Sequence edits to a minibinder against an HxlR family regulator

The target is a DNA-binding HxlR family transcriptional regulator from Actinomycetes.

Target sequence: MVVIALSADRMRFRDLRATVDGISSKVLTETLRDLERDGIVTRHVYAEVPPRVEYELTALGRTLHAPIHALGSWAEEHISEVLAARESYDARQCP

Starting sequence of the 71-residue minibinder: SENERAFLGFQMAAEAIERELERRVREGLSREDYRKQMAKVYILGLMSFLAQGLDSAADRVRREYQEFLRQ

Modelled complex:
Amino acid sequence: MVVIALSADRMRFRDLRATVDGISSKVLTETLRDLERDGIVTRHVYAEVPPRVEYELTALGRTLHAPIHALGSWAEEHISEVLAARESYDARQCP
Amino acid sequence: SENERAFLGFQMAAEAIERELERRVREGLSREDYRKQMAKVYILGLMSFLAQGLDSAADRVRREYQEFLRQ
């Protein structure tokens, strides 16, 4: 169940970990710290028992929505042309 | 659909990053660093699609990462 992981703004560490079957706490922690270091996510710590940790995309992190969508739109429109160009190139590659 | 386009964009970006990282592994990047960088790609994609309410795209990213982890 990923009900808490569906929160639009803040995502609990436990819910992110539960969403990806097989990810270790060590890997997830290191990944989120790297993203925090990059300025892409921010961490929220709540003084509860036990402490609750949540992550949220920063304004910088959210700027990635548009480039990803643009790449998808470009790919949907142009993938056939790319494949054709690759075939033409490969046909010219003779050892 | 919006979910399909979002996932295609993610997939293109992830594949380009993976190809570059594989090249860097041949040049000396450790397999541990390779896995760390790919984890960033998948986790960021997952968080991005969940934040946008693109649940189908998020589920596809989740499955792709689970497959990657089985390598």
């Amino acid at each position: 169940m990923v009900v808490i992981a569906l929160s639009a703004d803040r995502m609990r560490f436990r819910d992110l970990r539960a969403t990806v079957d097989g990810i270790s706490s060590k890997v997830l922690t290191e990944t989120l710290r790297d993203l925090e270091r990059d300025g892409i996510v921010t961490r929220h710590v709540y003084a509860e028992v036990p402490p609750r940790v949540e992550y949220e995309l920063t304004a910088l992190g959210r700027t990635l929505h548009a480039p990803i969508h643009a790449l998808g739109s470009w790919a949907e429109e142009h993938i056939s042309e790319v494949l054709a160009a690759r075939e033409s190139y490969d046909a010219r590659q003779c050892p | 659909s919006e979910n399909e386009r979002a996932f295609l964009g993610f997939q293109m970006a992830a594949e380009a990053i993976e190809r570059e990282l594989e090249r860097r592994v041949r040049e000396g990047l450790s397999r541990e660093d390779y896995r760390k960088q790919m984890a960033k790609v998948y986790i960021l994609g997952l968080m991005s699609f969940l934040a946008q309410g693109l649940d189908s795209a998020a589920d596809r990213v989740r499955r792709e990462y689970q497959e990657f982890l089985r390598q």

All structures and effects on binding described here are computed, not measured.

Step 1 places I43->L + L50->K in helix 2 of the binder, and the result is predicted to be on par with the starting design, which remains the baseline. Binder I43 lies against target L28 and T31, and leucine also reaches target L32 and L35. At position 50, lysine keeps the contact with target M11, presumably through its hydrocarbon stem. The wider packing brings no evident net benefit.

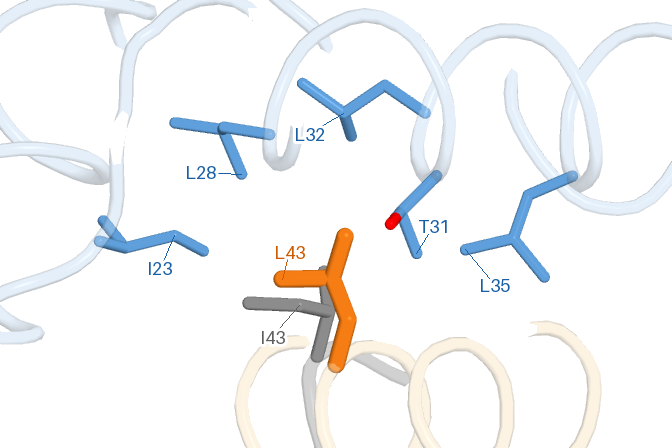
I43->L beside target L28, T31, L32 and L35, with the old side chain gray, the new one orange and target residues blue. These views use one predicted model apiece and draw its polar contacts as dashes; some don't hold up in repeat predictions, and the text doesn't count them.

Introduced in step 2, A39->L + L46->Q + F49->E severely compromises predicted affinity. In the baseline, these helix 2 residues respectively graze target V27 and T31, rest on target T19, and pack against target I68. The variant cannot be placed reliably, so its contacts are unknown. Crowding at 39 or the loss of hydrophobic surface at 46 and 49 could be responsible.

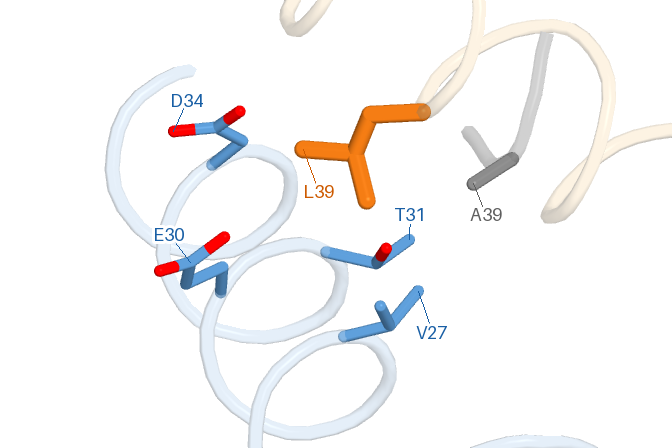
A39->L, overlaid on the earlier design's pose, near target V27, E30, T31 and D34.

Step 3, G9->L + Y65->M, is flagged for a large loss of predicted affinity. Binder G9, in helix 1, skims target I68, L71 and G72, while Y65, in helix 3, covers target V20 and I23. No dependable binding mode emerges. Leucine may not fit where glycine lets two helices approach, and methionine may replace the aromatic ring poorly.

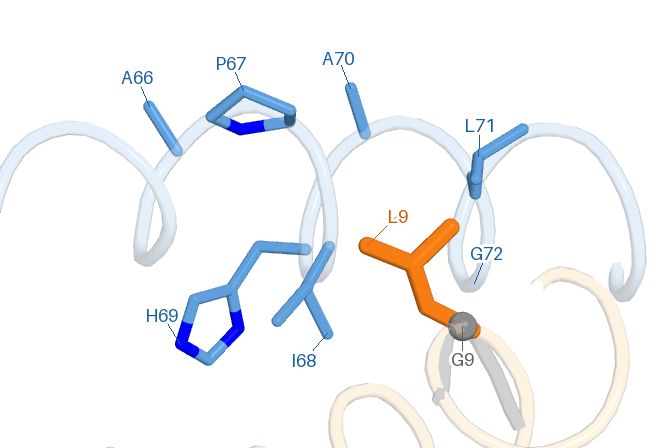
G9->L, overlaid on the earlier design's pose, near target I68, L71 and G72.

For M47->Q + F49->M in step 4, the computed verdict is strongly unfavorable. Binder M47 reaches from helix 2 to target M11 and the target's strand residues V41 and Y55, a nonpolar group that probably suits an amide poorly. The ring of F49, which meets target I68, is removed too. With the variant's position uncertain, neither edit can be singled out.

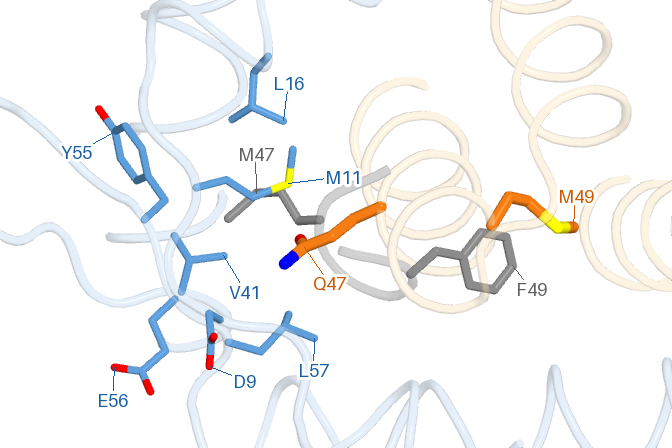
M47->Q + F49->M with target M11, V41, Y55 and L57.

With F49->I + Y65->H, step 5 is predicted to give a far poorer binder than the baseline. The two original rings meet separate patches, target I68 for F49 and target V20 and I23 for Y65. The modelled complex is too uncertain to read, but the smaller isoleucine and the more polar histidine may cover these patches less well.

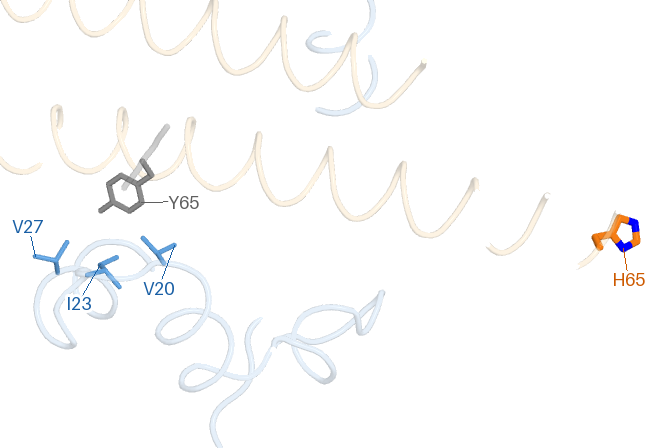
Y65->H, overlaid on the earlier design's pose, near target V20, I23 and V27.

In step 6, G9->L + L46->F gives a sharply reduced predicted affinity, with no settled placement on the target. Position 46, beside target T19, stays hydrophobic but grows, and position 9 again acquires a side chain facing target I68, L71 and G72. The repeat strengthens the suspicion that space at 9 is tight, without isolating it.

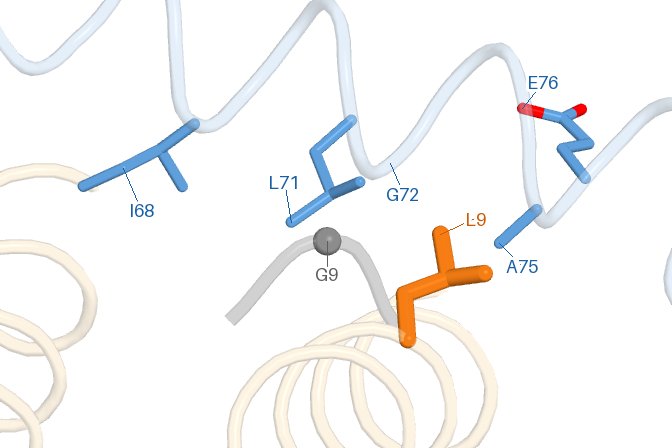
G9->L with target I68, L71, G72 and A75.

The flag on K40->N + Q52->S, step 7, is a large expected loss of affinity. In helix 2, K40 lies along target T31 and D34 and forms a salt bridge with target D38, while Q52 hydrogen-bonds to target H65. Both replacements are shorter and may fail to reach these partners, although there is no trustworthy structure to check.

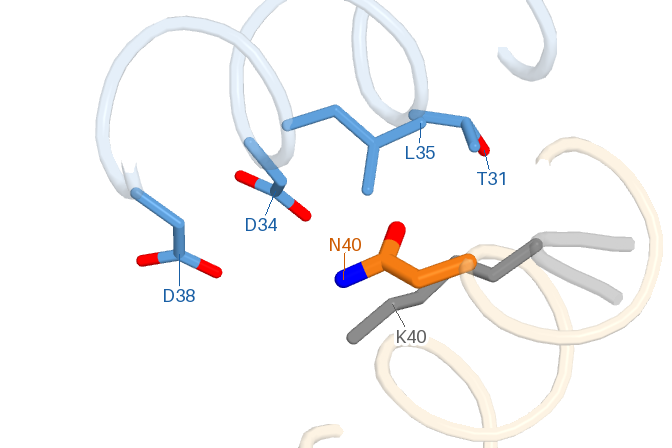
K40->N with target T31, D34, L35 and D38.

Looking at L50->A + L69->N in step 8, the predicted binding verdict is unfavorable. Alanine at 50 touches target L6 in place of target M11. In helix 3, L69 packs against target G22 and I23, whereas asparagine only brushes that loop. Binder Q66 also loses its hydrogen bond to the backbone of target D21. A new contact between binder R5 and target H69 apparently does not compensate.

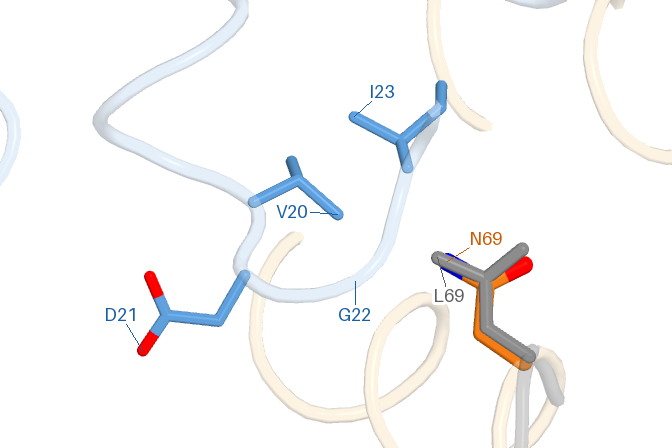
L69->N with target V20, D21, G22 and I23.

Step 9 puts A13->L + A39->N in the binder, which is then predicted to bind better than the baseline. Both alanines make only marginal contact. Leucine at 13, in helix 1, now packs against target L71, and asparagine at 39 against target T31. Binder I43 also reaches target L35, though Q52 loses its hydrogen bond to target H65. Filling spare room is a plausible explanation, and both edits enter the baseline.

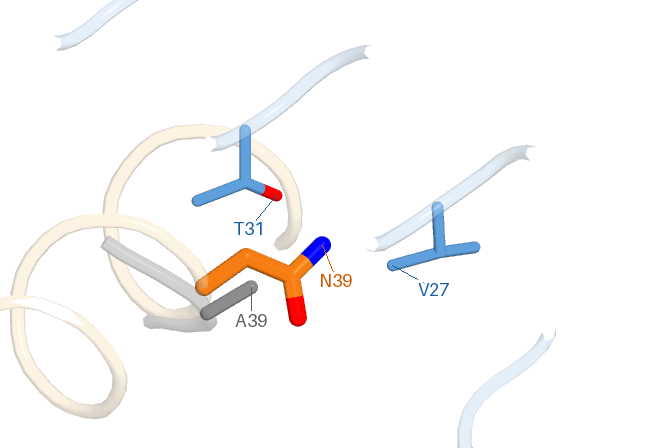
A39->N with target V27 and T31.

Introduced in step 10, R5->H + R62->Y greatly weakens predicted affinity. In helix 1, R5 forms a salt bridge with target E76, and histidine trades it for hydrogen bonds to target H69, S73 and E76. In helix 3, tyrosine keeps the contact of R62 with target T19 and adds target V2 and V20, while Q66 loses its packing against target V20 and D21. Removing two positive charges may matter, but the contacts do not readily explain so large a drop.

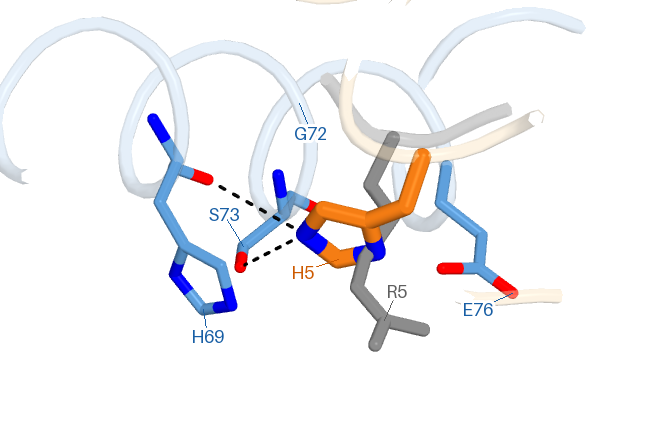
R5->H with target H69, G72, S73 and E76.

Step 11, L8->T + G9->F + M47->I, is flagged for a steep fall in computed affinity, and no reliable complex is obtained. Threonine shortens a helix 1 side chain that rests on target A75. Phenylalanine may collide with the target helix around L71 and G72, and branched isoleucine may lack methionine's reach toward target M11, V41 and Y55.

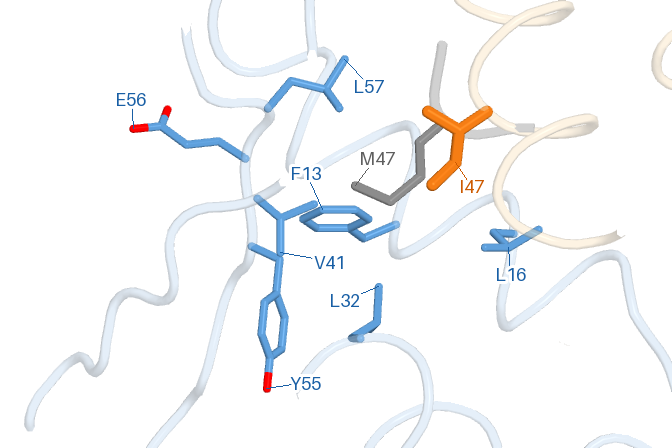
M47->I with target V41, Y55, E56 and L57.

For A6->G + K36->R in step 12, the predicted binding verdict is favorable. K36, in helix 2, has no consistent partner, whereas arginine forms salt bridges with target E30 and D34. Its broad guanidinium group seems well suited to two carboxylates a helical turn apart. Position 6 grazes target I68 before and after, and its share is unknown. Among other shifts, binder Q52 regains its hydrogen bond to target H65 and F49 loses its packing against target I68. Both edits are carried forward.

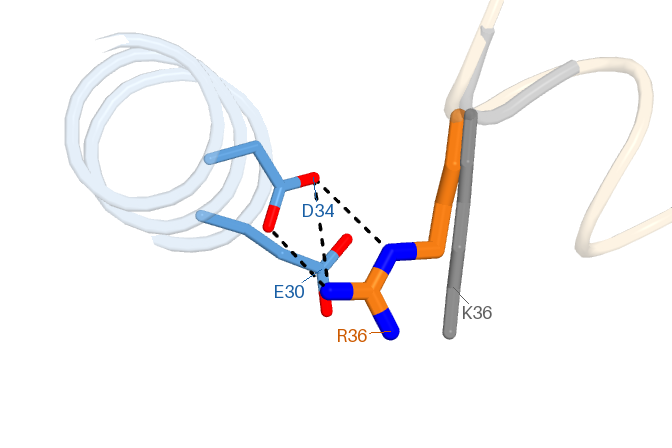
K36->R with target E30 and D34.

With E2->Q + M12->Q + L50->N, step 13 is expected to give a poorer binder than the baseline. Position 2 stays at the fringe of target H69. M12, in helix 1, packs against target W74 and A75, while glutamine makes only glancing contact. Asparagine at 50 still meets target M11, but binder M47 loses that residue and L44 loses target I40. Weaker hydrophobic packing is a likely cause.

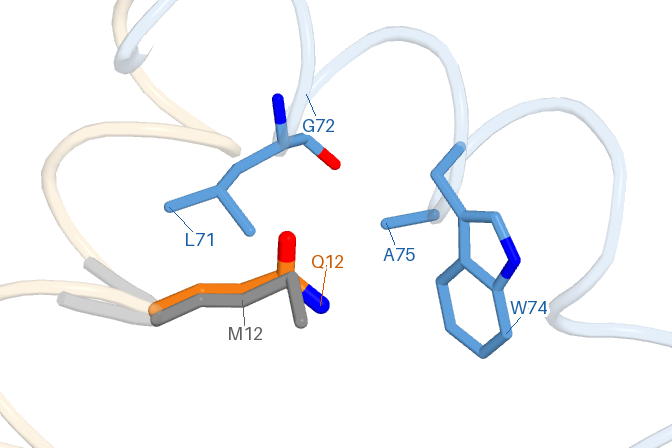
M12->Q with target L71, G72, W74 and A75.

In step 14, N39->D + R62->Q + Q66->L gives a much lower predicted affinity. Positions 39 and 62 keep their contacts with target T31 and T19, respectively. Leucine at 66 still lies against target V20 and D21 but cannot make glutamine's hydrogen bond to the backbone there. Binder R36 also loses its salt bridge with target E30, perhaps because the new aspartate competes for the arginine beside an already acidic surface.

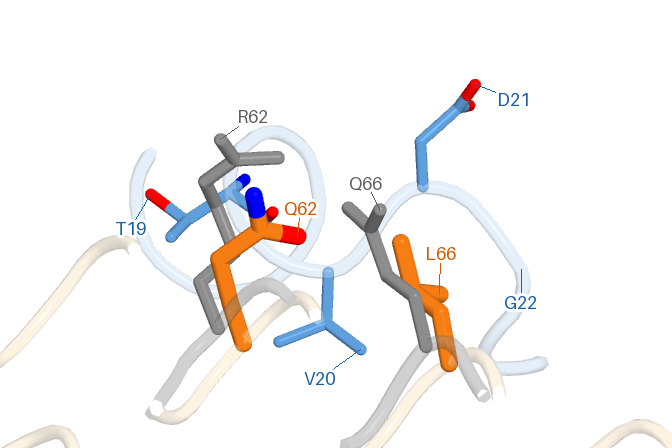
R62->Q + Q66->L with target T19, V20, D21 and G22.

The flag on F10->W + I43->M + L44->I, step 15, is a predicted affinity gain. Methionine at 43 retains target L28, T31 and L35 and adds target L32. Isoleucine at 44 retains target I40 and L64 and adds target L35. Position 10 only skims target I68 with either ring, but binder L13 and F49 now pack against that residue. Fuller hydrophobic packing may explain the gain, although reaching target L32 brings no net benefit in step 1. All three edits join the baseline.

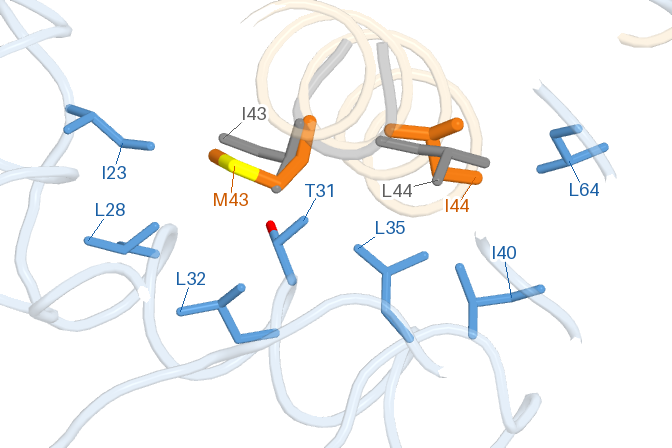
I43->M + L44->I with target L28, T31, L32, L35, I40 and L64.

Looking at L13->R + L50->I in step 16, the computed binding verdict is neutral, and the baseline stands. Isoleucine preserves the contact with target M11. Arginine gives up the packing of L13 against target I68 and L71, and F49 also loses target I68, while R5 gains target H69. The contacts of L13 thus appear dispensable, or their loss is offset.

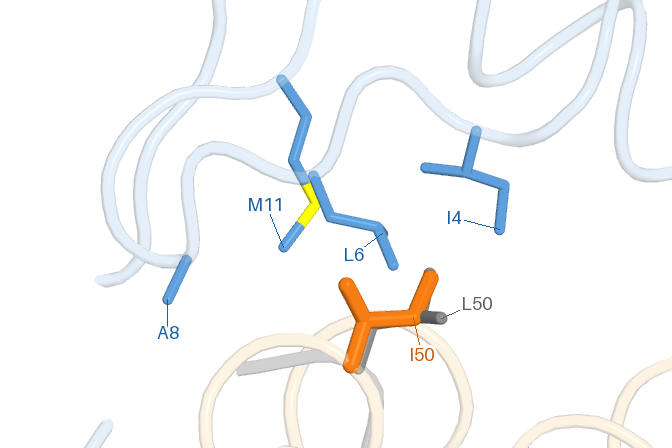
L50->I with target I4, L6, A8 and M11.

Step 17 places G9->R + Q52->E + L69->Y in the binder, which is predicted to bind far more poorly and has no well-defined position on the target. Arginine adds bulk and charge near target I68, L71 and G72. Glutamate removes the amide of Q52, which hydrogen-bonds to target H65 and H69, and tyrosine enlarges the side chain resting on target I23. Any of these could contribute.

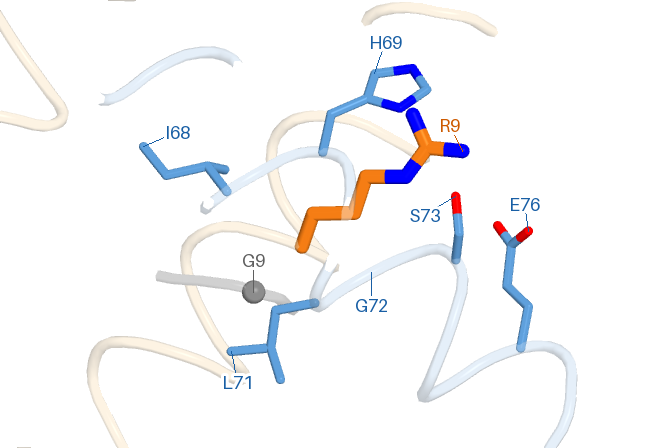
G9->R with target I68, H69, L71 and G72.

Introduced in step 18, N39->V + L69->M severely compromises modelled affinity. Valine meets target T31 as asparagine does, but methionine at 69 loses leucine's hold on target I23 and finds no stable replacement. Packing of binder Q66 against target V20 and of R36 against target E30 also disappears. A looser helix 3 may contribute, though the drop is large for such modest changes.

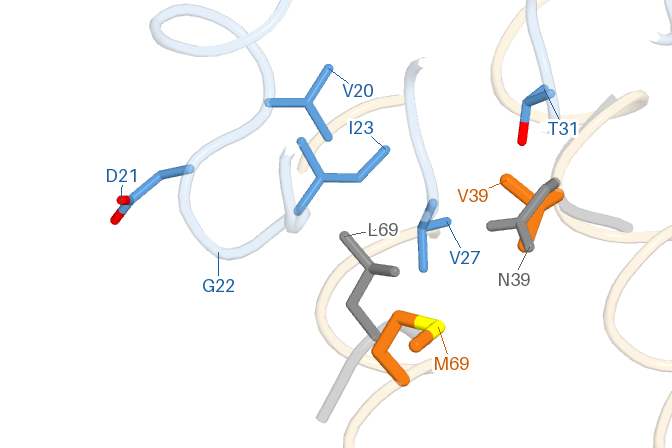
N39->V + L69->M with target V20, I23, V27 and T31.

Step 19, R5->L + L46->K, is flagged for a large predicted affinity loss. R5 lies along target G72, S73 and E76, and leucine cannot reproduce its salt bridge with the last of these. Lysine puts a charge where L46 lightly touches target T19 and V20. The variant cannot be positioned with confidence, so both explanations are tentative.

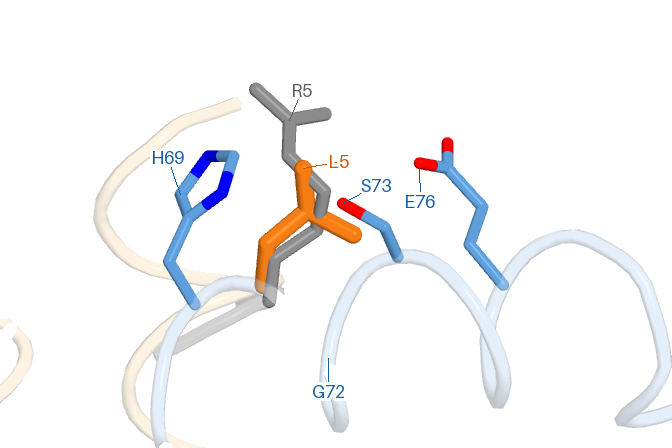
R5->L with target H69, G72, S73 and E76.

The best design overall is that of step 15, carrying A6->G + F10->W + A13->L + K36->R + A39->N + I43->M + L44->I. It is predicted to bind far better than the starting design, and its interface is modelled with confidence.

Final sequence: SENERGFLGWQMLAEAIERELERRVREGLSREDYRRQMNKVYMIGLMSFLAQGLDSAADRVRREYQEFLRQ

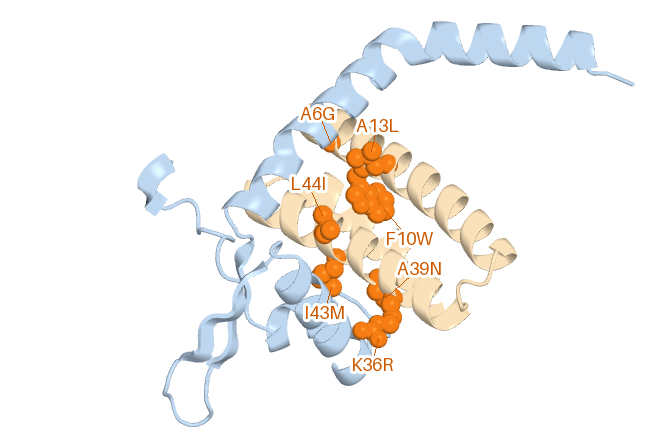
The final complex, with the target pale blue, the binder pale orange and side chains that differ from the start as orange spheres.

The predictions favor a hydrophobic center on binder helix 2: M43 and I44 against target L28, L32, L35, I40 and L64, M47 against target M11, V41 and Y55, and F49 against target I68. In helix 1, M12 and L13 cover target I68, L71 and A75, and in helix 3, Y65 and L69 cover the target loop at V20 and I23. Around this center they favor basic side chains facing acids, with R5 at target E76, R36 at target E30 and D34, and K40 at target D38. Neutral amides complete the interface, with N39 at target T31, Q52 at target H65 and H69, and Q66 at the backbone of target D21.

Binder positions 13 and 50 show some tolerance, although the shorter alanine and asparagine at 50 appear only in poorer designs. The predictions disfavor bulky side chains at G9, polar replacements for M12, M47, F49, Y65 or L69, every substitution tried at L46, and removal of the charge at R5, K40 or R62. Because edits are always combined, each of these preferences is an inference from groups of changes.